# Side-chain changes in a minibinder against an ArsR-type helix-turn-helix protein

Target, an HTH arsR-type domain-containing protein: MDKKQSIEAFAALSQETRLDVFRLLIKVGPEGMLAGEIGEHFAIKQNTMSANLAILNRAGLVRSQREGRAIRYFSDIDGVKGLLEFLLEDCCGGKPQLCQPVIASLACAC

Starting binder, 65 residues: EEEEEEEFEEEDDEELKKAKKIAKEFIEAIKDLFERHGVSSEAIDVVLKKISKNAVKVLLEAMRS

Modelled complex:
Amino acid sequence: MDKKQSIEAFAALSQETRLDVFRLLIKVGPEGMLAGEIGEHFAIKQNTMSANLAILNRAGLVRSQREGRAIRYFSDIDGVKGLLEFLLEDCCGGKPQLCQPVIASLACAC
Amino acid sequence: EEEEEEEFEEEDDEELKKAKKIAKEFIEAIKDLFERHGVSSEAIDVVLKKISKNAVKVLLEAMRS
């Protein structure tokens, strides 16, 4: 993730509902949740939740998979990993070689 | 570093307080993610400490854009 993309990601998280949705999807893990289930969890109307999920998806923080007429959302581990690499690269003054082993643990689900 | 402004709020701390709150919740989510992926608590603490400062910085930039 570059700086512009990372700013867009944090802009997406700078709204209470979207931040709560992101945290929920991280906590749920690889099972994900249907868009309707997420809306019901937060008592938010379907069209409003769909807009929030689309913003998170565009920012690279969640991904979706169509299941018939429903859409299931997941945390986007690759997107989160890219954001973390950016945050650590700025702190490390260059490439994230100092923190790369920890970030690689996210990719190595093996 | 900034002085204490707890009793006499001006205008300058509102964005910082909001950015810190959002960063804290983001960091908690990242901690949960690392734990689920089997990252040791020691490695988690090191990484979270480093990213928390930068997360606040980027959040402030995003809110000001």

The site was a largely helical, hydrophobic surface. The binder's first helix lay across target Leu19, Phe22, Arg23 and Ile26 and reached Leu84 and Leu106, while its second ran past target Val102, Leu88, Leu87, Phe10 and Ile7. All structures and effects on binding reported here came from computation, not experiment. Each variant was made from, and compared with, the best design so far, called the template.

1. V47A/K57R changed two residues of the second helix: Val47, which rested on target Val102, and Lys57, which had no lasting contact. Predicted binding was essentially unchanged, and the starting design remained the template. Ala47 still reached target Val102 and Arg57 formed a salt bridge with target Asp90, but binder Glu25 lost its bridge to target Arg23. Gains and losses may have cancelled.

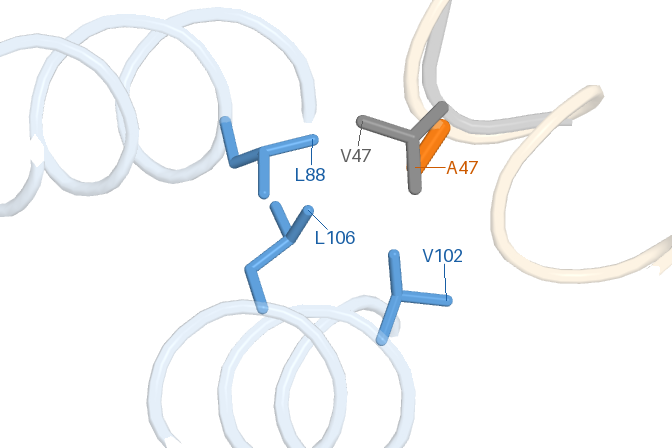
V47A beside target Leu88, Val102 and Leu106, with the old side chain in gray, the new in orange and target residues in blue. Only one of the repeated predictions is pictured each time, with dashes for its possible hydrogen bonds; the description keeps to bonds found in a majority of the models.

2. In I51Y/A55G/E61Q/M63R, the replaced Ile51 had touched target Leu87 and Leu88, Ala55 had met target Phe10, Glu61 had paired with target Lys3, and Met63 had grazed target Ser14. The variant was a far poorer predicted binder and was dropped. It could not be placed reliably on the target. A bulky tyrosine among leucines or a helix-loosening glycine could have been responsible.

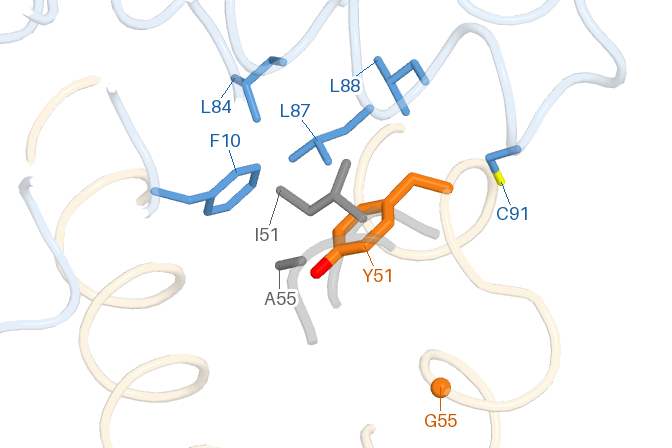
I51Y and A55G with target Phe10, Leu84, Leu87 and Leu88.

3. E14A/I22T/K31R/A43L replaced Glu14 and Lys31, both clear of the target, Ile22, which lay on target Ser14 and Leu19, and Ala43, which only just reached target Val102. The prediction hardly moved, so the template stayed. Thr22 kept only the Leu19 contact, while the longer Leu43 settled against Val102, possibly offsetting that loss.

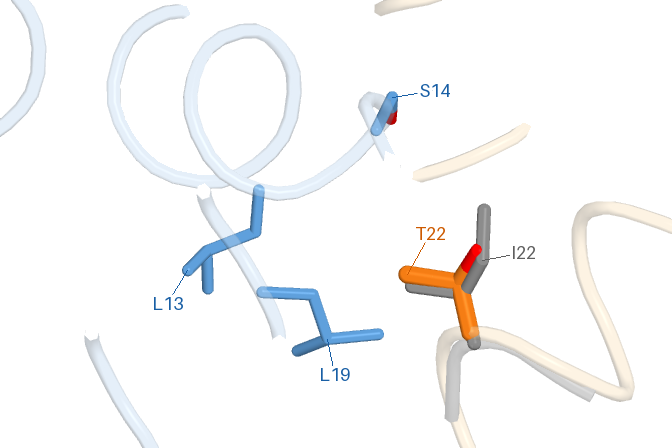
I22T near target Leu13, Ser14 and Leu19.

4. E6S/D32T/A43L/N54Q altered Glu6, away from the interface; Asp32, which brushed target Ile26 and Lys27; Ala43 again; and Asn54, which touched target Leu87 and hydrogen-bonded to its backbone. This combination was predicted to strengthen binding and became the template. Thr32 now rested on Ile26 and Leu43 on target Val102, while Gln54 stayed on Leu87 without the hydrogen bond. Fuller coverage of nonpolar surface may have helped, although A43L had brought no net gain in variant 3.

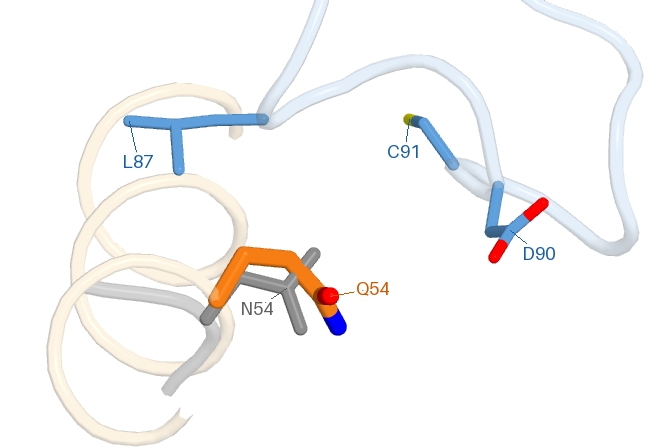
N54Q alongside target Leu87, Asp90 and Cys91.

5. E25K/L59M reversed the charge of Glu25, which paired with target Arg23 but sat near target Asp20, and replaced Leu59, a neighbor of target Phe10. The variant came out level in the prediction and was not kept. Lys25 bridged to Asp20 but now faced the like charge of Arg23, apparently trading one attraction and repulsion for another. Met59 extended to target Leu13 and Ser14 without evident benefit.

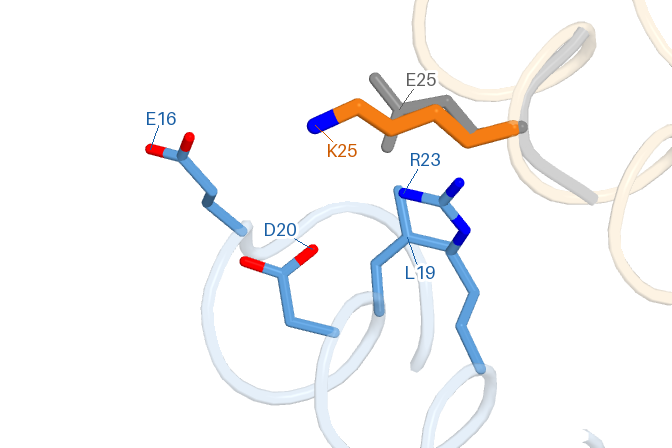
E25K among target Glu16, Leu19, Asp20 and Arg23.

6. E25R/E28I/L43N/E61R removed three glutamates, of which Glu25 and Glu28 paired with target Arg23 and Glu61 with target Lys3, along with Leu43 on target Val102. By the model, binding was about as likely as before, and the template was retained. Arg25 bridged to target Asp20, Ile28 scarcely reached Arg23, Asn43 left the surface, and Arg61 sat near the like charge of Lys3. This tolerance suggested that none of the original contacts was essential.

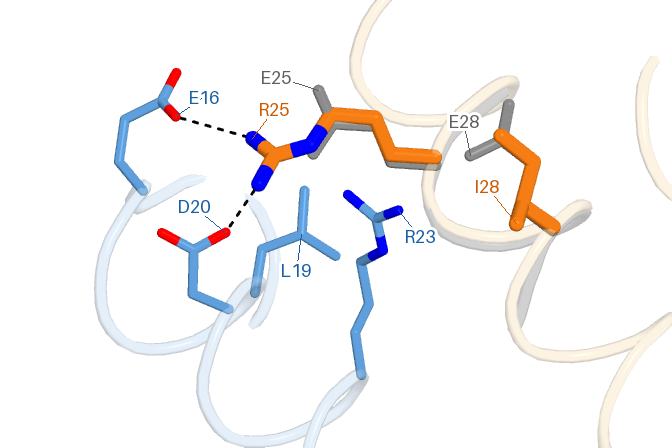
E25R and E28I with target Leu19, Asp20 and Arg23.

7. I30A/R36M/K50N/V58T involved Ile30 on target Leu84, Arg36 hydrogen-bonded to the backbone of target Ile26, Lys50 on target Cys91 and Cys92, and Val58 on target Ile7, Phe10 and Leu87. Together the changes were predicted to weaken binding, and they were discarded. The shorter Ala30 and Asn50 kept only glancing contacts, Met36 could not make the hydrogen bond, and Thr58 lost Leu87. Several small losses probably added up.

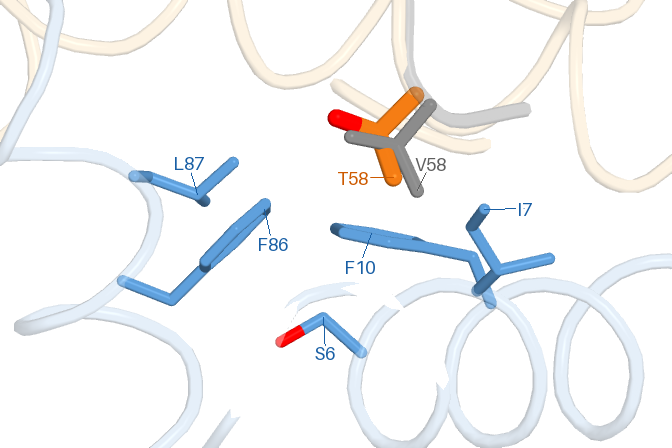
V58T facing target Ile7, Phe10 and Leu87.

8. T32N/V47Y/I51F/A55Y replaced Thr32, on target Ile26, and put aromatic rings in place of Val47, Ile51 and Ala55, which met target Val102, Leu84 with Leu88, and Phe10, respectively. The variant fell far behind in the prediction and was set aside. No dependable bound arrangement emerged. As in variant 2, position 51 had become aromatic and Ala55 was gone, hinting that this face of the second helix needed compact, helix-compatible side chains.

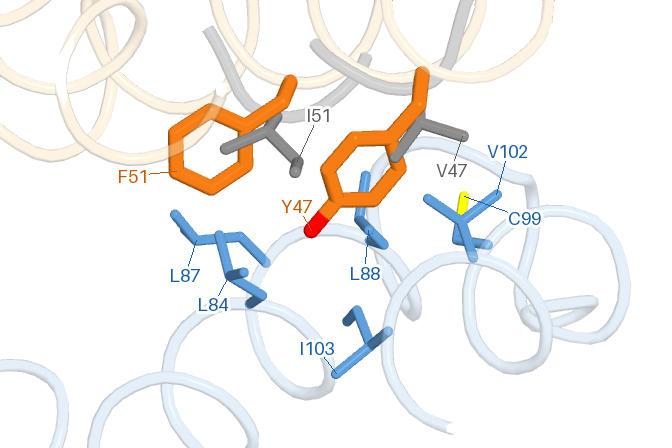
V47Y and I51F with target Leu84, Leu87, Leu88 and Val102.

9. E28D/V58L shortened Glu28, a partner of target Arg23, and lengthened Val58, which touched target Ile7, Phe10 and Leu87. The result was neither a better nor a poorer predicted binder, leaving the template in place. Asp28 preserved the salt bridge. Leu58 gave up Ile7 but added target Ser6 and Phe86, so the larger side chain appeared to fit.

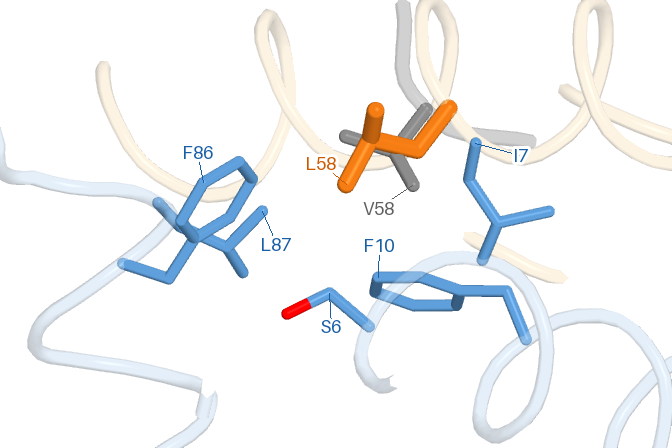
V58L amid target Ser6, Ile7, Phe10, Phe86 and Leu87.

10. F34L/I51V/L59T/E61L changed Phe34, on target Leu84, Val102 and Leu106; Ile51, on target Leu84 and Leu88; Leu59, on target Phe10; and Glu61, paired with target Lys3. The variant came out ahead in the prediction and took over as template. Leu34 kept Val102 and Leu106, Val51 kept both leucines, and Thr59 drew back from Phe10. Leu61 exchanged the salt bridge for contact with target Ile7, and binder Ala62 gained Ile7 and Phe10. Smaller side chains may have let the helix end seat more closely, though no change was tested alone.

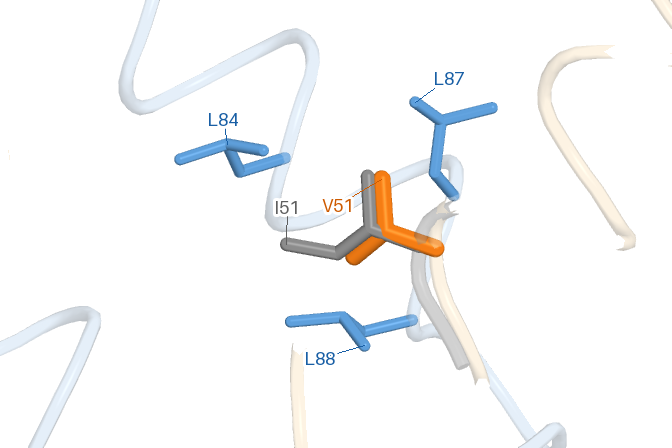
I51V against target Leu84, Leu87 and Leu88.

11. E28H/I30V/K50R/A62I replaced Glu28, paired with target Arg23; Ile30, on target Leu84; Lys50, on target Cys91 and Cys92; and Ala62, against target Ile7, Phe10 and Ala11. By the model this variant was much less likely to bind, and it was abandoned. His28 lost the salt bridge, Val30 added target Val80, and Arg50 hydrogen-bonded to the backbone of target Leu98. Farther away, binder Ala29, Leu33 and Leu34 lost target Ile26, Leu106 and Val102, respectively. The bulkier Ile62 may have shifted the whole binder.

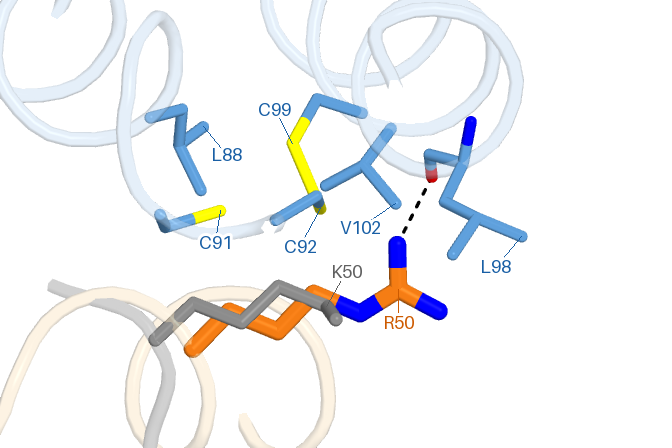
K50R near target Leu88, Cys91 and Leu98, with the old binder superposed on the new pose.

12. R36K/Q54S/L61Y/A62L acted on Arg36, hydrogen-bonded to the backbone of target Ile26 and Lys27; Gln54, on target Leu87 and Cys91; Leu61, on target Ile7; and Ala62 once more. The set was predicted to weaken binding greatly and was not adopted. Lys36 kept only the bond to Lys27, Ser54 hardly reached the surface, and Tyr61 lost contact. Leu62 still met target Phe10 and Ala11, but binder Ala29 and Leu33 lost the same partners as in variant 11, again consistent with crowding at position 62.

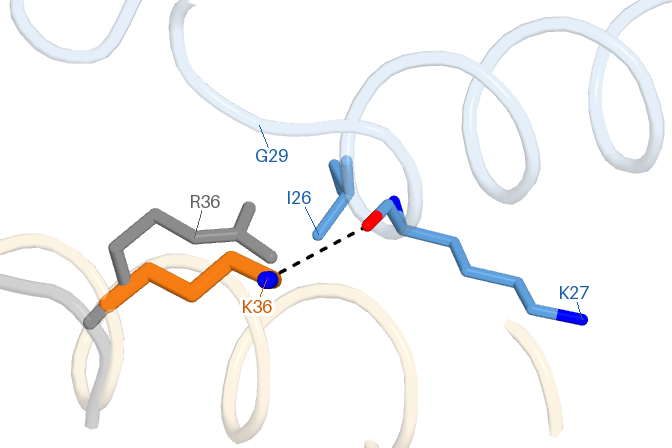
R36K by target Ile26, Lys27 and Gly29, with the old binder overlaid on the new pose.

13. I22K/L33F changed two first-helix residues: Ile22, on target Ser14 and Leu19, and Leu33, among target Ile26, Ile77 and Leu106. A much poorer predicted binder resulted, and the template stood. Lys22 hydrogen-bonded to the Ser14 backbone but left Leu19. Phe33 reached target Val80 and Leu84 instead of Leu106, while binder Ala29 lost Ile26 and binder Leu34 lost target Val102. The ring may have pried its neighbors away, though the lysine could also have contributed.

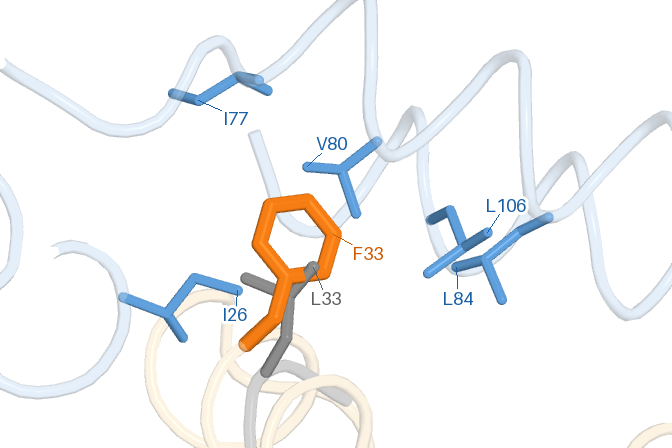
L33F among target Ile26, Ile77, Val80, Leu84 and Leu106.

14. K50Q/V58L replaced Lys50, on target Cys91 and Cys92, and Val58, which now touched target Ile7 and Phe10. By the model the variant was more likely to bind, and it became the template. Gln50 lay against target Leu88 and Cys91, and Leu58 spanned target Ser6, Phe10, Phe86 and Leu87. Because V58L had given no net gain in variant 9, the benefit may have come from the uncharged glutamine, or from leucine restoring a Leu87 contact that this template lacked.

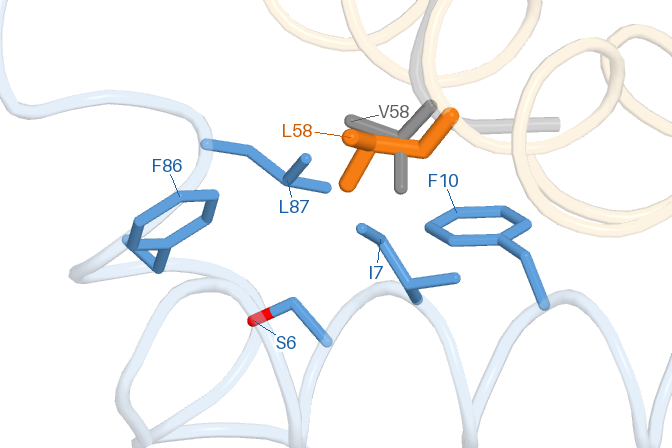
V58L with target Ser6, Phe10, Phe86 and Leu87.

15. K18R/I27A changed Lys18 and Ile27 in the first helix, neither of which had a persistent target contact. The pair gave a better predicted binder and was carried forward. Arg18 hydrogen-bonded to the backbone of target Ser14, plausibly through its greater reach and extra donors. Ala27 made no contact, but binder Gln50 gained a bond to the backbone of target Leu87 and binder Val51 lost its leucine contacts, so a subtle repositioning may also have mattered.

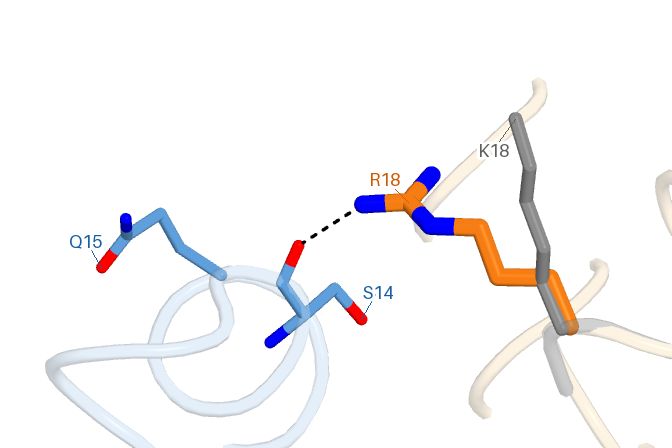
K18R next to target Ser14 and Gln15.

16. E3D/V47A shortened Glu3, in a loop off the interface, and Val47, which touched target Leu88 and Val102. No appreciable effect on binding was predicted, and the template was kept. Ala47 only skimmed both residues, while binder Val51 regained Leu88, perhaps compensating. As in variant 1, position 47 tolerated a smaller side chain.

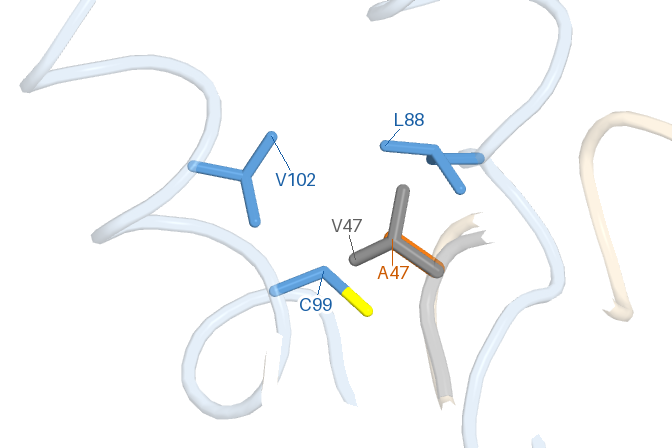
V47A near target Leu88, Cys99 and Val102.

17. R18Q/E28D/L33F/L58Q replaced Arg18, bonded to target Ser14; Glu28, paired with target Arg23; Leu33, among target Ile26, Ile77 and Leu106; and Leu58, on the target patch around Phe10 and Leu87. The variant came out well behind in the prediction and was rejected. Asp28 kept its salt bridge, but Gln18 lost the hydrogen bond and the polar Gln58 retained only target Phe10 and Phe86. Phe33 again left Leu106, with the same losses at binder Ala29 and Leu34 as in variant 13, strengthening the suspicion that the ring fitted poorly.

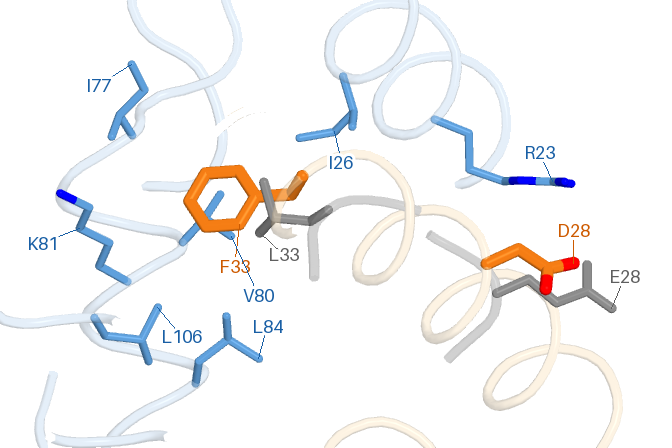
L33F and E28D with target Arg23, Ile26, Ile77, Leu84 and Leu106.

The best design was variant 15, which accumulated the changes of variants 4, 10, 14 and 15. It was a far better predicted binder than the starting design, with a confidently modelled interface.

Final binder: EEEEESEFEEEDDEELKRAKKIAKEFAEAIKTLLERHGVSSELIDVVLKQVSKQAVKLTLLAMRS

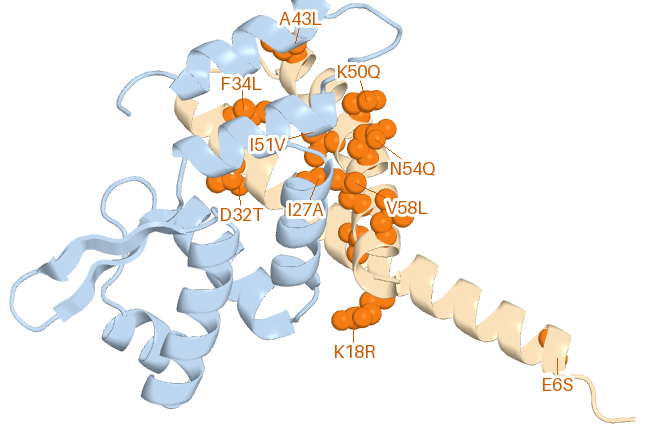
The whole final complex, with the target in pale blue, the binder in pale orange and side chains that differ from the start as orange spheres.

Overall, the predictions favored a close hydrophobic fit with hydrogen bonds to the target backbone at its edges. In the first helix, binder Phe26, never varied, lay among target Phe10, Leu13, Phe22, Leu83 and Leu87, supported by Ala29 and the aliphatic Ile22, Ile30, Leu33 and Leu34. In the second, the favored binder had compact residues at 47, 51, 55 and 62, with leucines at 58 and 61 covering target Phe10, Phe86, Leu87 and Ile7. Binder Arg18, Arg36 and Gln50 supplied long donors to the backbone at target Ser14, Ile26 and Lys27, and Leu87, respectively, whereas the salt bridges to target Arg23 and Lys3 appeared negotiable. The predictions argued against aromatic rings at binder positions 33 and 51, enlarging Ala62, glycine or tyrosine at 55, and polar residues at 58, although each of these was seen only alongside other changes.